Biochemist: The target is long-chain-fatty-acid ligase 1 isoform X1 from Malacalcyonacea, possibly just one domain: MSSDLNLAGICGVGIRNGTLNIIGRKKSIFKLSQGEYVAPDKIENIYIKSPYVAQAFVHGDGLKSCIVGIIVPDEEILMGWATENSLSKTFNELCHNEHVKDMILKDIVARGKEAKLASFEQVKNIKLHSELFSVENGLLTPTLKSKRLTVQKRFAKELHQLLI

The starting nanobody, numbered sequentially along its chain, is: QVQLVESGGGLVQSGDSLRLSCTASGRTFSILSMGWYRQAPGKRRELVADIIGDSDIIYADSVKGRFTISRDNTKDTVYLQMNSLKPEDTAVYYCNALLEADDEEYWGKGTQVTVSS

Here is the predicted structure of the unmutated complex.
């Protein structure tokens, strides 16, 4: 069971790595205001089990007691849901719809409960984003892991608003 | 490697203004953001202001309307104009930069700002 056999591509979509990359673990773990440690990779890997979720990015701020997320929905699945619910909207319009956001939030929180996440490990709010993170847009590394600091900066206003 | 050097700190009176600057040197290609954080004794380092790209600006609520951040990309320099200073603004002010290509943050050594009542 050598961590050298870690498949970085598996880790790049919010899965992580019990594969013991010490540098990656130090960069991806943060501490909330009440002293709890959060491993965002773990939570992201749980949330992508939702059929509505293509990518998940979990964020917290050491001055806050809660965490939030950016979710890129699965376009095919969400458009199918919209048709079944008689919503004639584009994917981008659905990503700005509060009822869609609430539905997806409920679904990922349910995945977190199934995985026994603690209350402080569950996102309190999310932003839906219609563009996949990619190497081409600079949000993923070539091994398909999120560039966490870059994502935090590019979504800084949205993440700040979610943490109020 | 990138180095950040702050300047402009000092001792001032309540109500006064100060202007901080921070210049990045070394391999500074593709700086995504530059910003200012501060840390008072016994407190956590907190965001003061940040510029992401050319024009996306964030301020801490406690400084909105009093502080203005600006950036000169030709000099890889960020400025913080601090007006209507209060004793609560007393802290070491740190420059921060994120280089997009390597997804790494860089920090300056800090400059002291002290606001007496």

Structural biologist: Every structure and effect on binding here is computed rather than measured.

Biochemist: Does L98Y+E100P push predicted affinity up or down?

Structural biologist: Far down. In the binder's CDR3, Leu98 packs against target Leu149 and Lys153, while Glu100 forms a salt bridge with target Arg154. The variant has no reliable pose. Added bulk, lost charge or proline's rigidity could each be responsible.

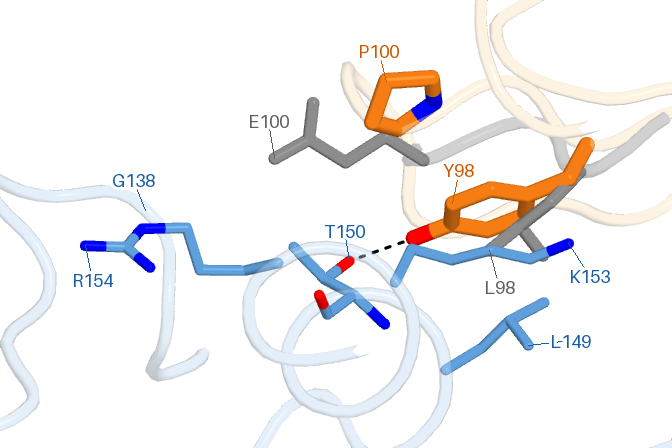
L98Y+E100P near target Leu149, Lys153 and Arg154, with old side chains gray, new ones orange and target residues blue. Only one of the repeated predictions is pictured each time, with dashes for its possible hydrogen bonds; the discussion ignores those that don't recur across predictions.

Biochemist: Is D50P+L98G predicted to bind less well than the starting design?

Structural biologist: Yes, much less well, with no clear placement. Proline removes the salt bridge from CDR2's Asp50 to target Lys153, and glycine removes Leu98's packing against that same lysine. Either loss might matter.

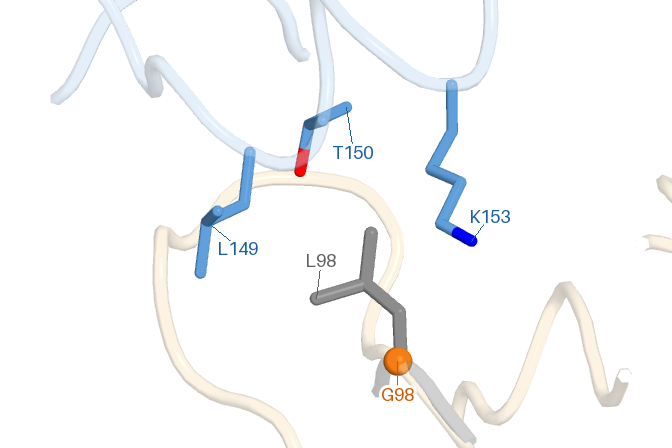
L98G overlaid on the earlier pose, near target Leu149 and Lys153.

Biochemist: Is S33V likely to make the binder stickier?

Structural biologist: No, likely far less sticky. Ser33 in CDR1 rests against target Lys153, and valine alone leaves the pose uncertain. I infer that a small polar side chain suits this spot beside the lysine.

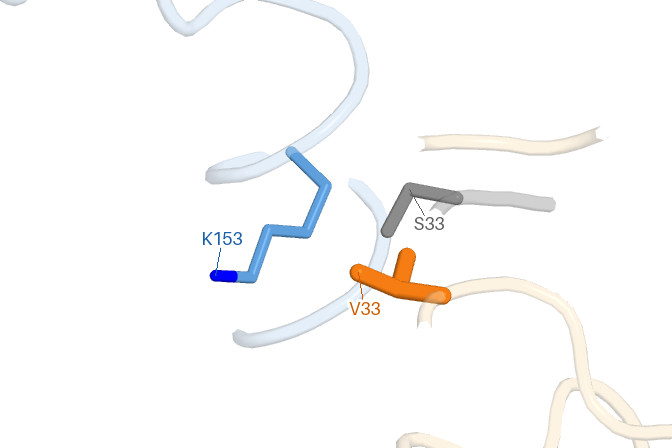
S33V beside target Lys153.

Biochemist: Which way does I58L+L98V move predicted affinity?

Structural biologist: Up, and this becomes the working design. The pose shifts. In CDR2, residue 58 trades target Lys157 for Ala156 and His160, while Val98 keeps target Lys153 but loses Leu149. Binder Leu32 now also packs against Lys153, although framework Arg44 comes near the like-charged target Lys31. The reshaped hydrophobic side chains may seat better, but neither edit can take sole credit.

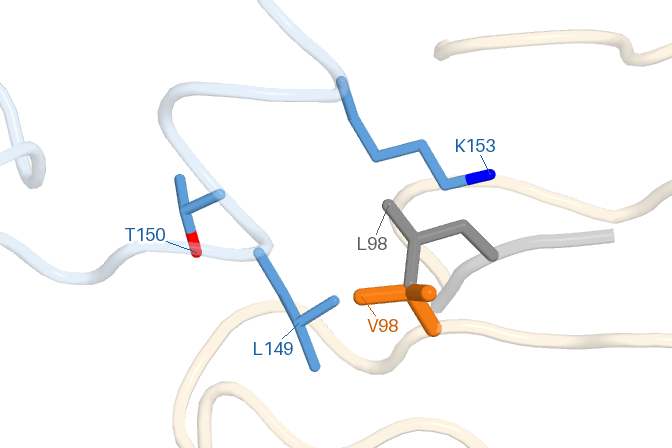
L98V near target Leu149, Thr150 and Lys153.

Biochemist: Does adding L99D weaken predicted binding?

Structural biologist: No, it strengthens it, so Asp99 joins the working design. Neither leucine nor aspartate at this CDR3 position touches the target consistently, but neighboring Val98 gains contact with target Leu149. The benefit may be indirect, through loop shape or added negative charge near a basic surface.

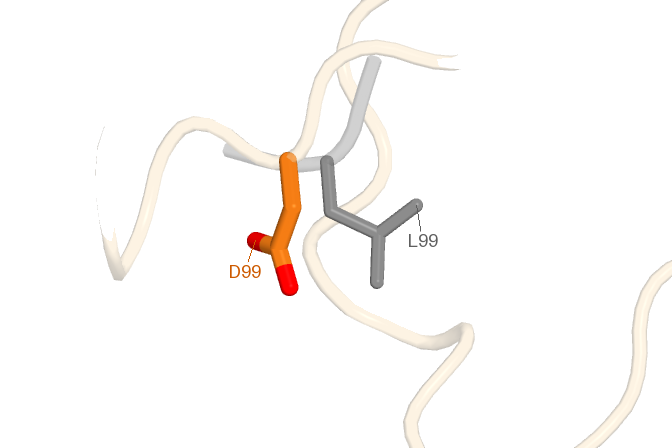
L99D, with no target residue close enough to draw.

Biochemist: Would you expect N96R to make it stickier?

Structural biologist: No, far less sticky. Asn96 in CDR3 only grazes target Lys153, and with arginine no dependable pose emerges. A long, positive side chain could crowd or repel that lysine.

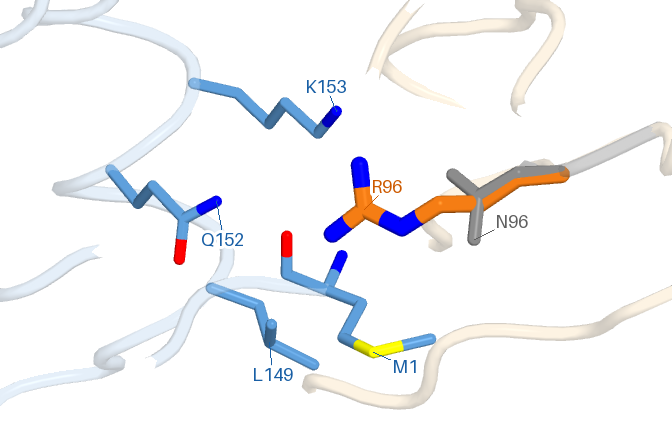
N96R overlaid on the earlier pose, near target Leu149, Gln152 and Lys153.

Biochemist: What's your view of I57A+E100N: up or down?

Structural biologist: Predicted affinity falls sharply, and the pose shifts. CDR2 residue 57 just brushes target Lys157 either way. Asn100 retains the backbone hydrogen bond to target Lys147 and makes hydrogen bonds to Thr150 and the Gly138 backbone, but loses the Arg154 salt bridge. I suspect the missing charge, though the pair doesn't isolate it.

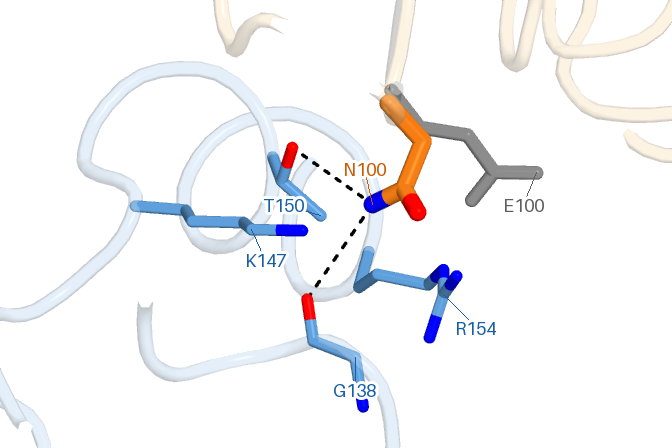
E100N among target Gly138, Lys147, Thr150 and Arg154.

Biochemist: Is V98A+D103L expected to bind less well than the working design?

Structural biologist: Yes, far less well. CDR3's Asp103 hydrogen-bonds to the backbone of target Arg148, Leu149 and Thr150, and to Thr150's side chain. That suits a carboxylate at the start of a helix, where backbone NH groups are exposed. Leucine cannot accept those bonds and, in a different pose, lies against target Lys27, Ser28 and Arg148. Ala98 also loses target Lys153, so both edits may contribute.

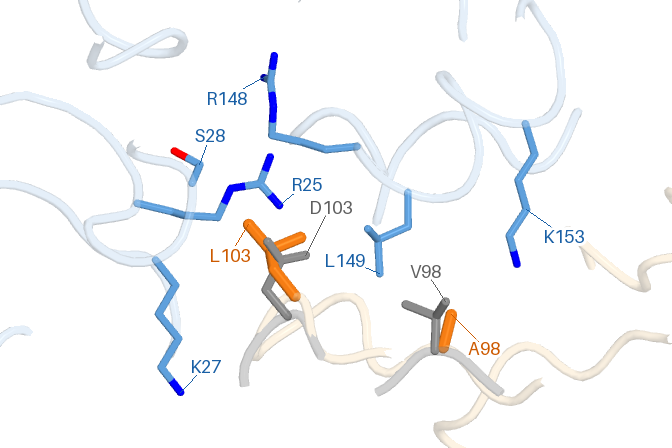
D103L+V98A near target Lys27, Arg148, Leu149 and Lys153, with the old binder overlaid on the new pose.

Biochemist: Is V98Y+E105I likely to be stickier?

Structural biologist: No, likely much less sticky, and its placement is unresolved. Val98 and Glu105, both in CDR3, pack against target Leu149. Tyrosine may be too large there, or the lost negative charge may matter.

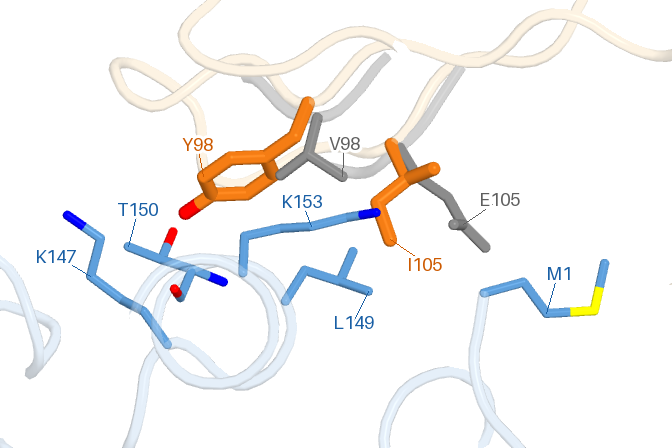
V98Y+E105I overlaid on the earlier pose, near target Leu149 and Lys153.

Biochemist: Does S33A+D56Y raise or lower predicted affinity?

Structural biologist: It lowers it greatly, leaving no trustworthy pose. Alanine removes Ser33's hydroxyl beside target Lys153, while tyrosine replaces a CDR2 aspartate at the fringe of target Lys157. This fits a preference for serine at 33, but the tyrosine could be responsible too.

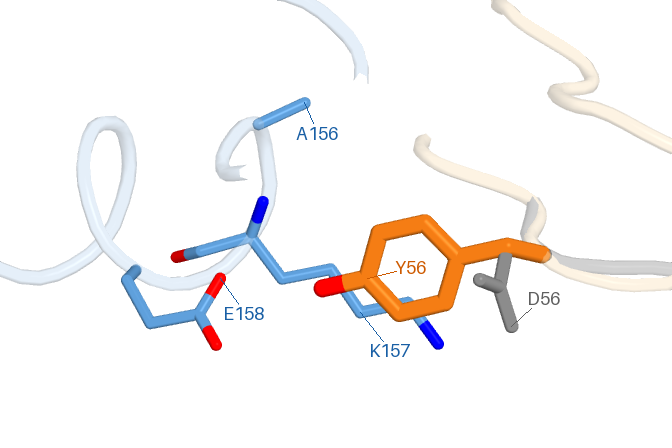
D56Y overlaid on the earlier pose, near target Ala156, Lys157 and Glu158.

Biochemist: Is the E100D variant predicted to bind less well?

Structural biologist: No, about as well, so the working design keeps Glu100. The shorter aspartate gives up packing on target Thr150, but preserves the Arg154 salt bridge and the backbone hydrogen bond to Lys147, and adds a salt bridge with that lysine. Charge seems to matter more than length.

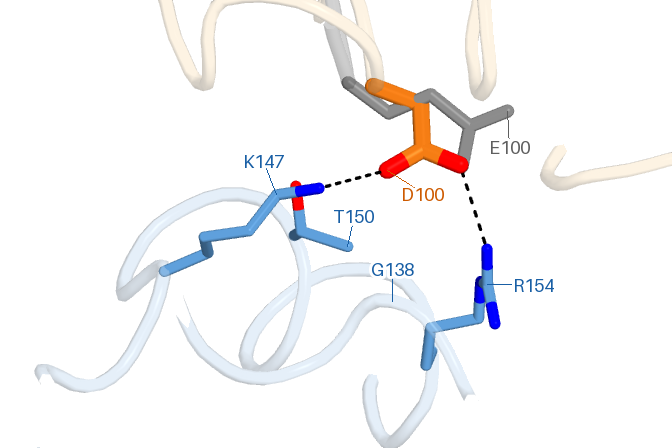
E100D near target Lys147, Thr150 and Arg154.

Biochemist: Should we expect D56W+E100L to be stickier?

Structural biologist: No, far less sticky, with no convincing pose. Two binder acids become hydrophobic, one near target Lys157 and the other previously paired with Arg154. That probably suits this basic surface poorly.

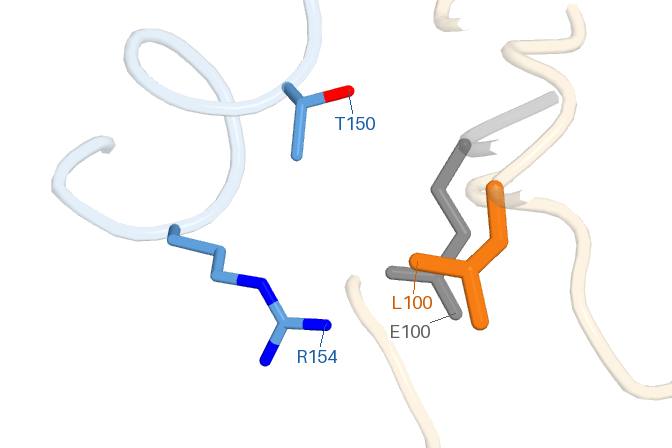
E100L overlaid on the earlier pose, near target Thr150 and Arg154.

Biochemist: Where does S33K+E104D send predicted affinity?

Structural biologist: Steeply down, and the pose is uncertain. Lys33 would put a positive charge beside target Lys153, while Asp104 shortens the CDR3 acid that pairs with target Lys27. Repulsion at 33 is plausible, but the effects aren't separated.

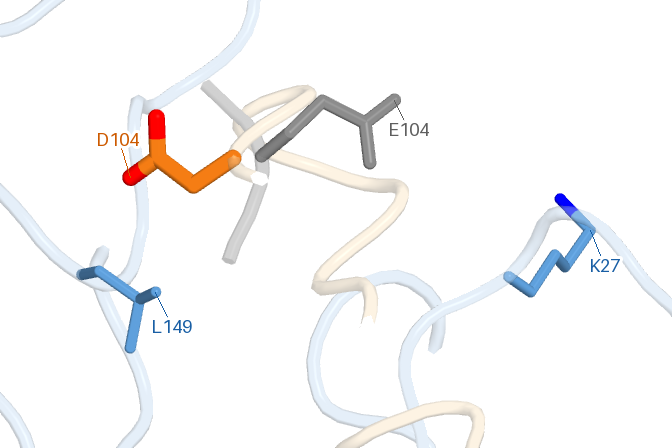
E104D near target Lys27 and Leu149.

Biochemist: Does D50E+N96L bind less well in the predictions?

Structural biologist: Yes, much less well, without a settled pose. Both binder positions lie by target Lys153. Glutamate keeps the charge but may overshoot Asp50's salt bridge, and leucine puts a nonpolar group where Asn96 sits near the lysine.

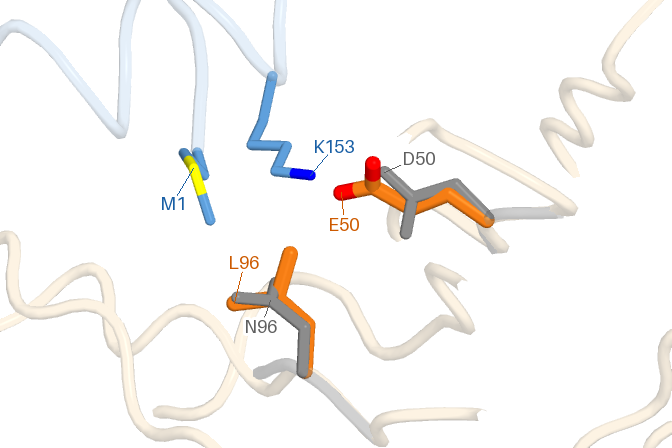
D50E+N96L overlaid on the earlier pose, near target Met1 and Lys153.

Biochemist: Is L58F+D103Y likely to increase stickiness?

Structural biologist: No, it likely reduces it greatly, and no firm placement emerges. Phenylalanine enlarges the side chain against target His160, while tyrosine removes the carboxylate that bonds to target Arg148 through Thr150. I suspect the latter more, without proof.

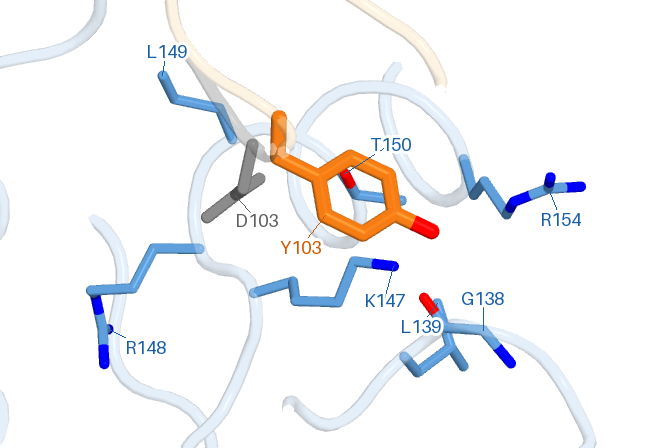
D103Y overlaid on the earlier pose, near target Arg148, Leu149 and Thr150.

Biochemist: And E100L alone: is predicted affinity up or down?

Structural biologist: Far down. Leucine keeps the backbone hydrogen bond to target Lys147 and the packing on Thr150, but cannot pair with Arg154. Framework Tyr37 also loses its hydrogen bond to target Lys153. With aspartate tolerated, this points to a need for negative charge at 100.

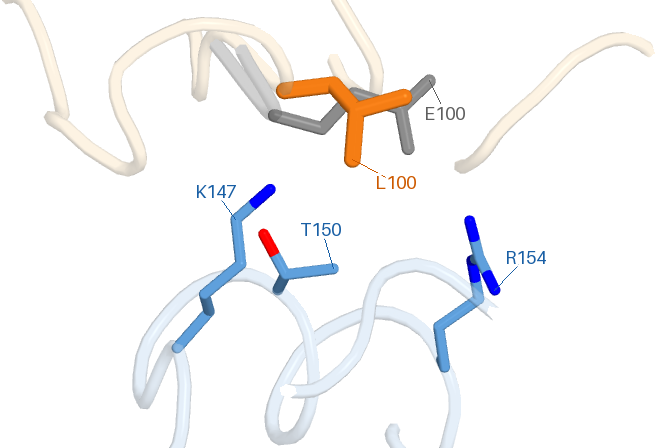
E100L near target Lys147, Thr150 and Arg154.

Biochemist: Is F29S+E104K predicted to bind less well than the working design?

Structural biologist: No, it binds better in the model, and both edits are carried forward. CDR1 residue 29 has no lasting target contact before or after. Lys104 gives up the salt bridge with target Lys27 and only skims Leu149. The contacts don't explain the gain, but that bridge appears dispensable.

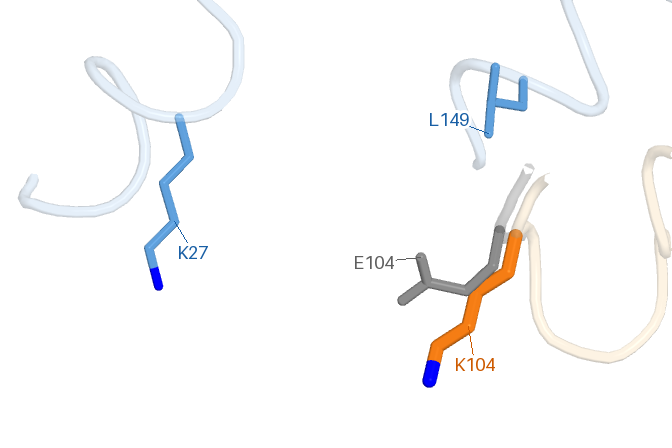
E104K near target Lys27 and Leu149.

Biochemist: Is E100D+D103V likely to make the binder stickier?

Structural biologist: No, likely far less sticky, with no credible pose. Asp100 alone made little difference in the previous working design, so suspicion falls on Val103, which cannot accept the hydrogen bonds from target Arg148, Leu149 and Thr150.

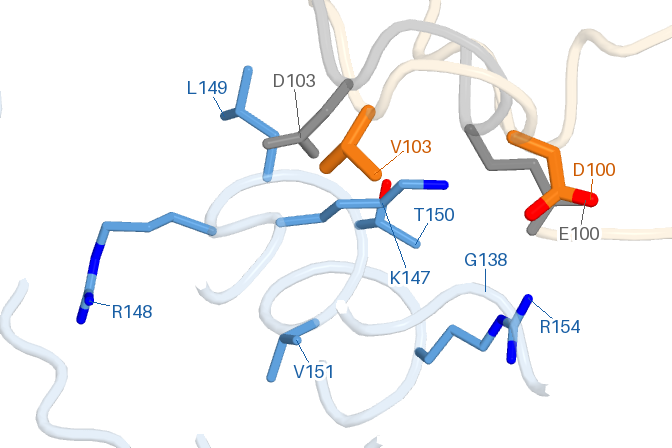
D103V+E100D overlaid on the earlier pose, near target Arg148, Leu149, Thr150 and Arg154.

Biochemist: Which design is best overall?

Structural biologist: The one carrying F29S+I58L+L98V+L99D+E104K, which has a confidently modelled interface and is predicted to bind far better than the start: QVQLVESGGGLVQSGDSLRLSCTASGRTSSILSMGWYRQAPGKRRELVADIIGDSDILYADSVKGRFTISRDNTKDTVYLQMNSLKPEDTAVYYCNAVDEADDKEYWGKGTQVTVSS

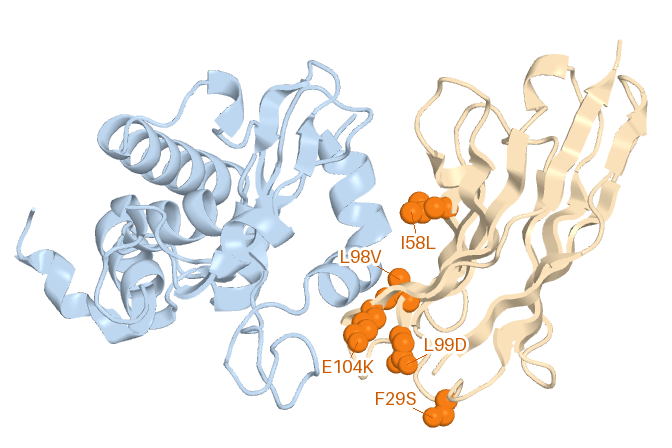
The final complex, with the target pale blue, the binder pale orange and the changed side chains as orange spheres.

Biochemist: What does this target want from a binder?

Structural biologist: The predictions favor well-placed acids along its basic helix. Binder Asp103 bonds to target Arg148 through Thr150, Glu100 or aspartate pairs with Arg154, and Asp50 pairs with Lys153. The case for charge is clearest at 100, since 50 and 103 only change alongside other edits.

Around target Lys153, they favor a small polar Ser33, a hydrogen bond from Tyr37, and compact hydrophobic packing from Leu32, Ile52 and Val98. Binder Val98 and Glu105 cover target Leu149, while Arg44 contacts target Gly62 and Leu63. Aspartate at 99 is favored even without steady contact, and 104 need not be acidic.

They argue against nonpolar replacements for the acids at 50, 100 and 103, and against bulky or positive side chains at 33 and 96, beside target Lys153. Aromatic replacements at 56, 58 and 98 also fare poorly, though only in paired edits.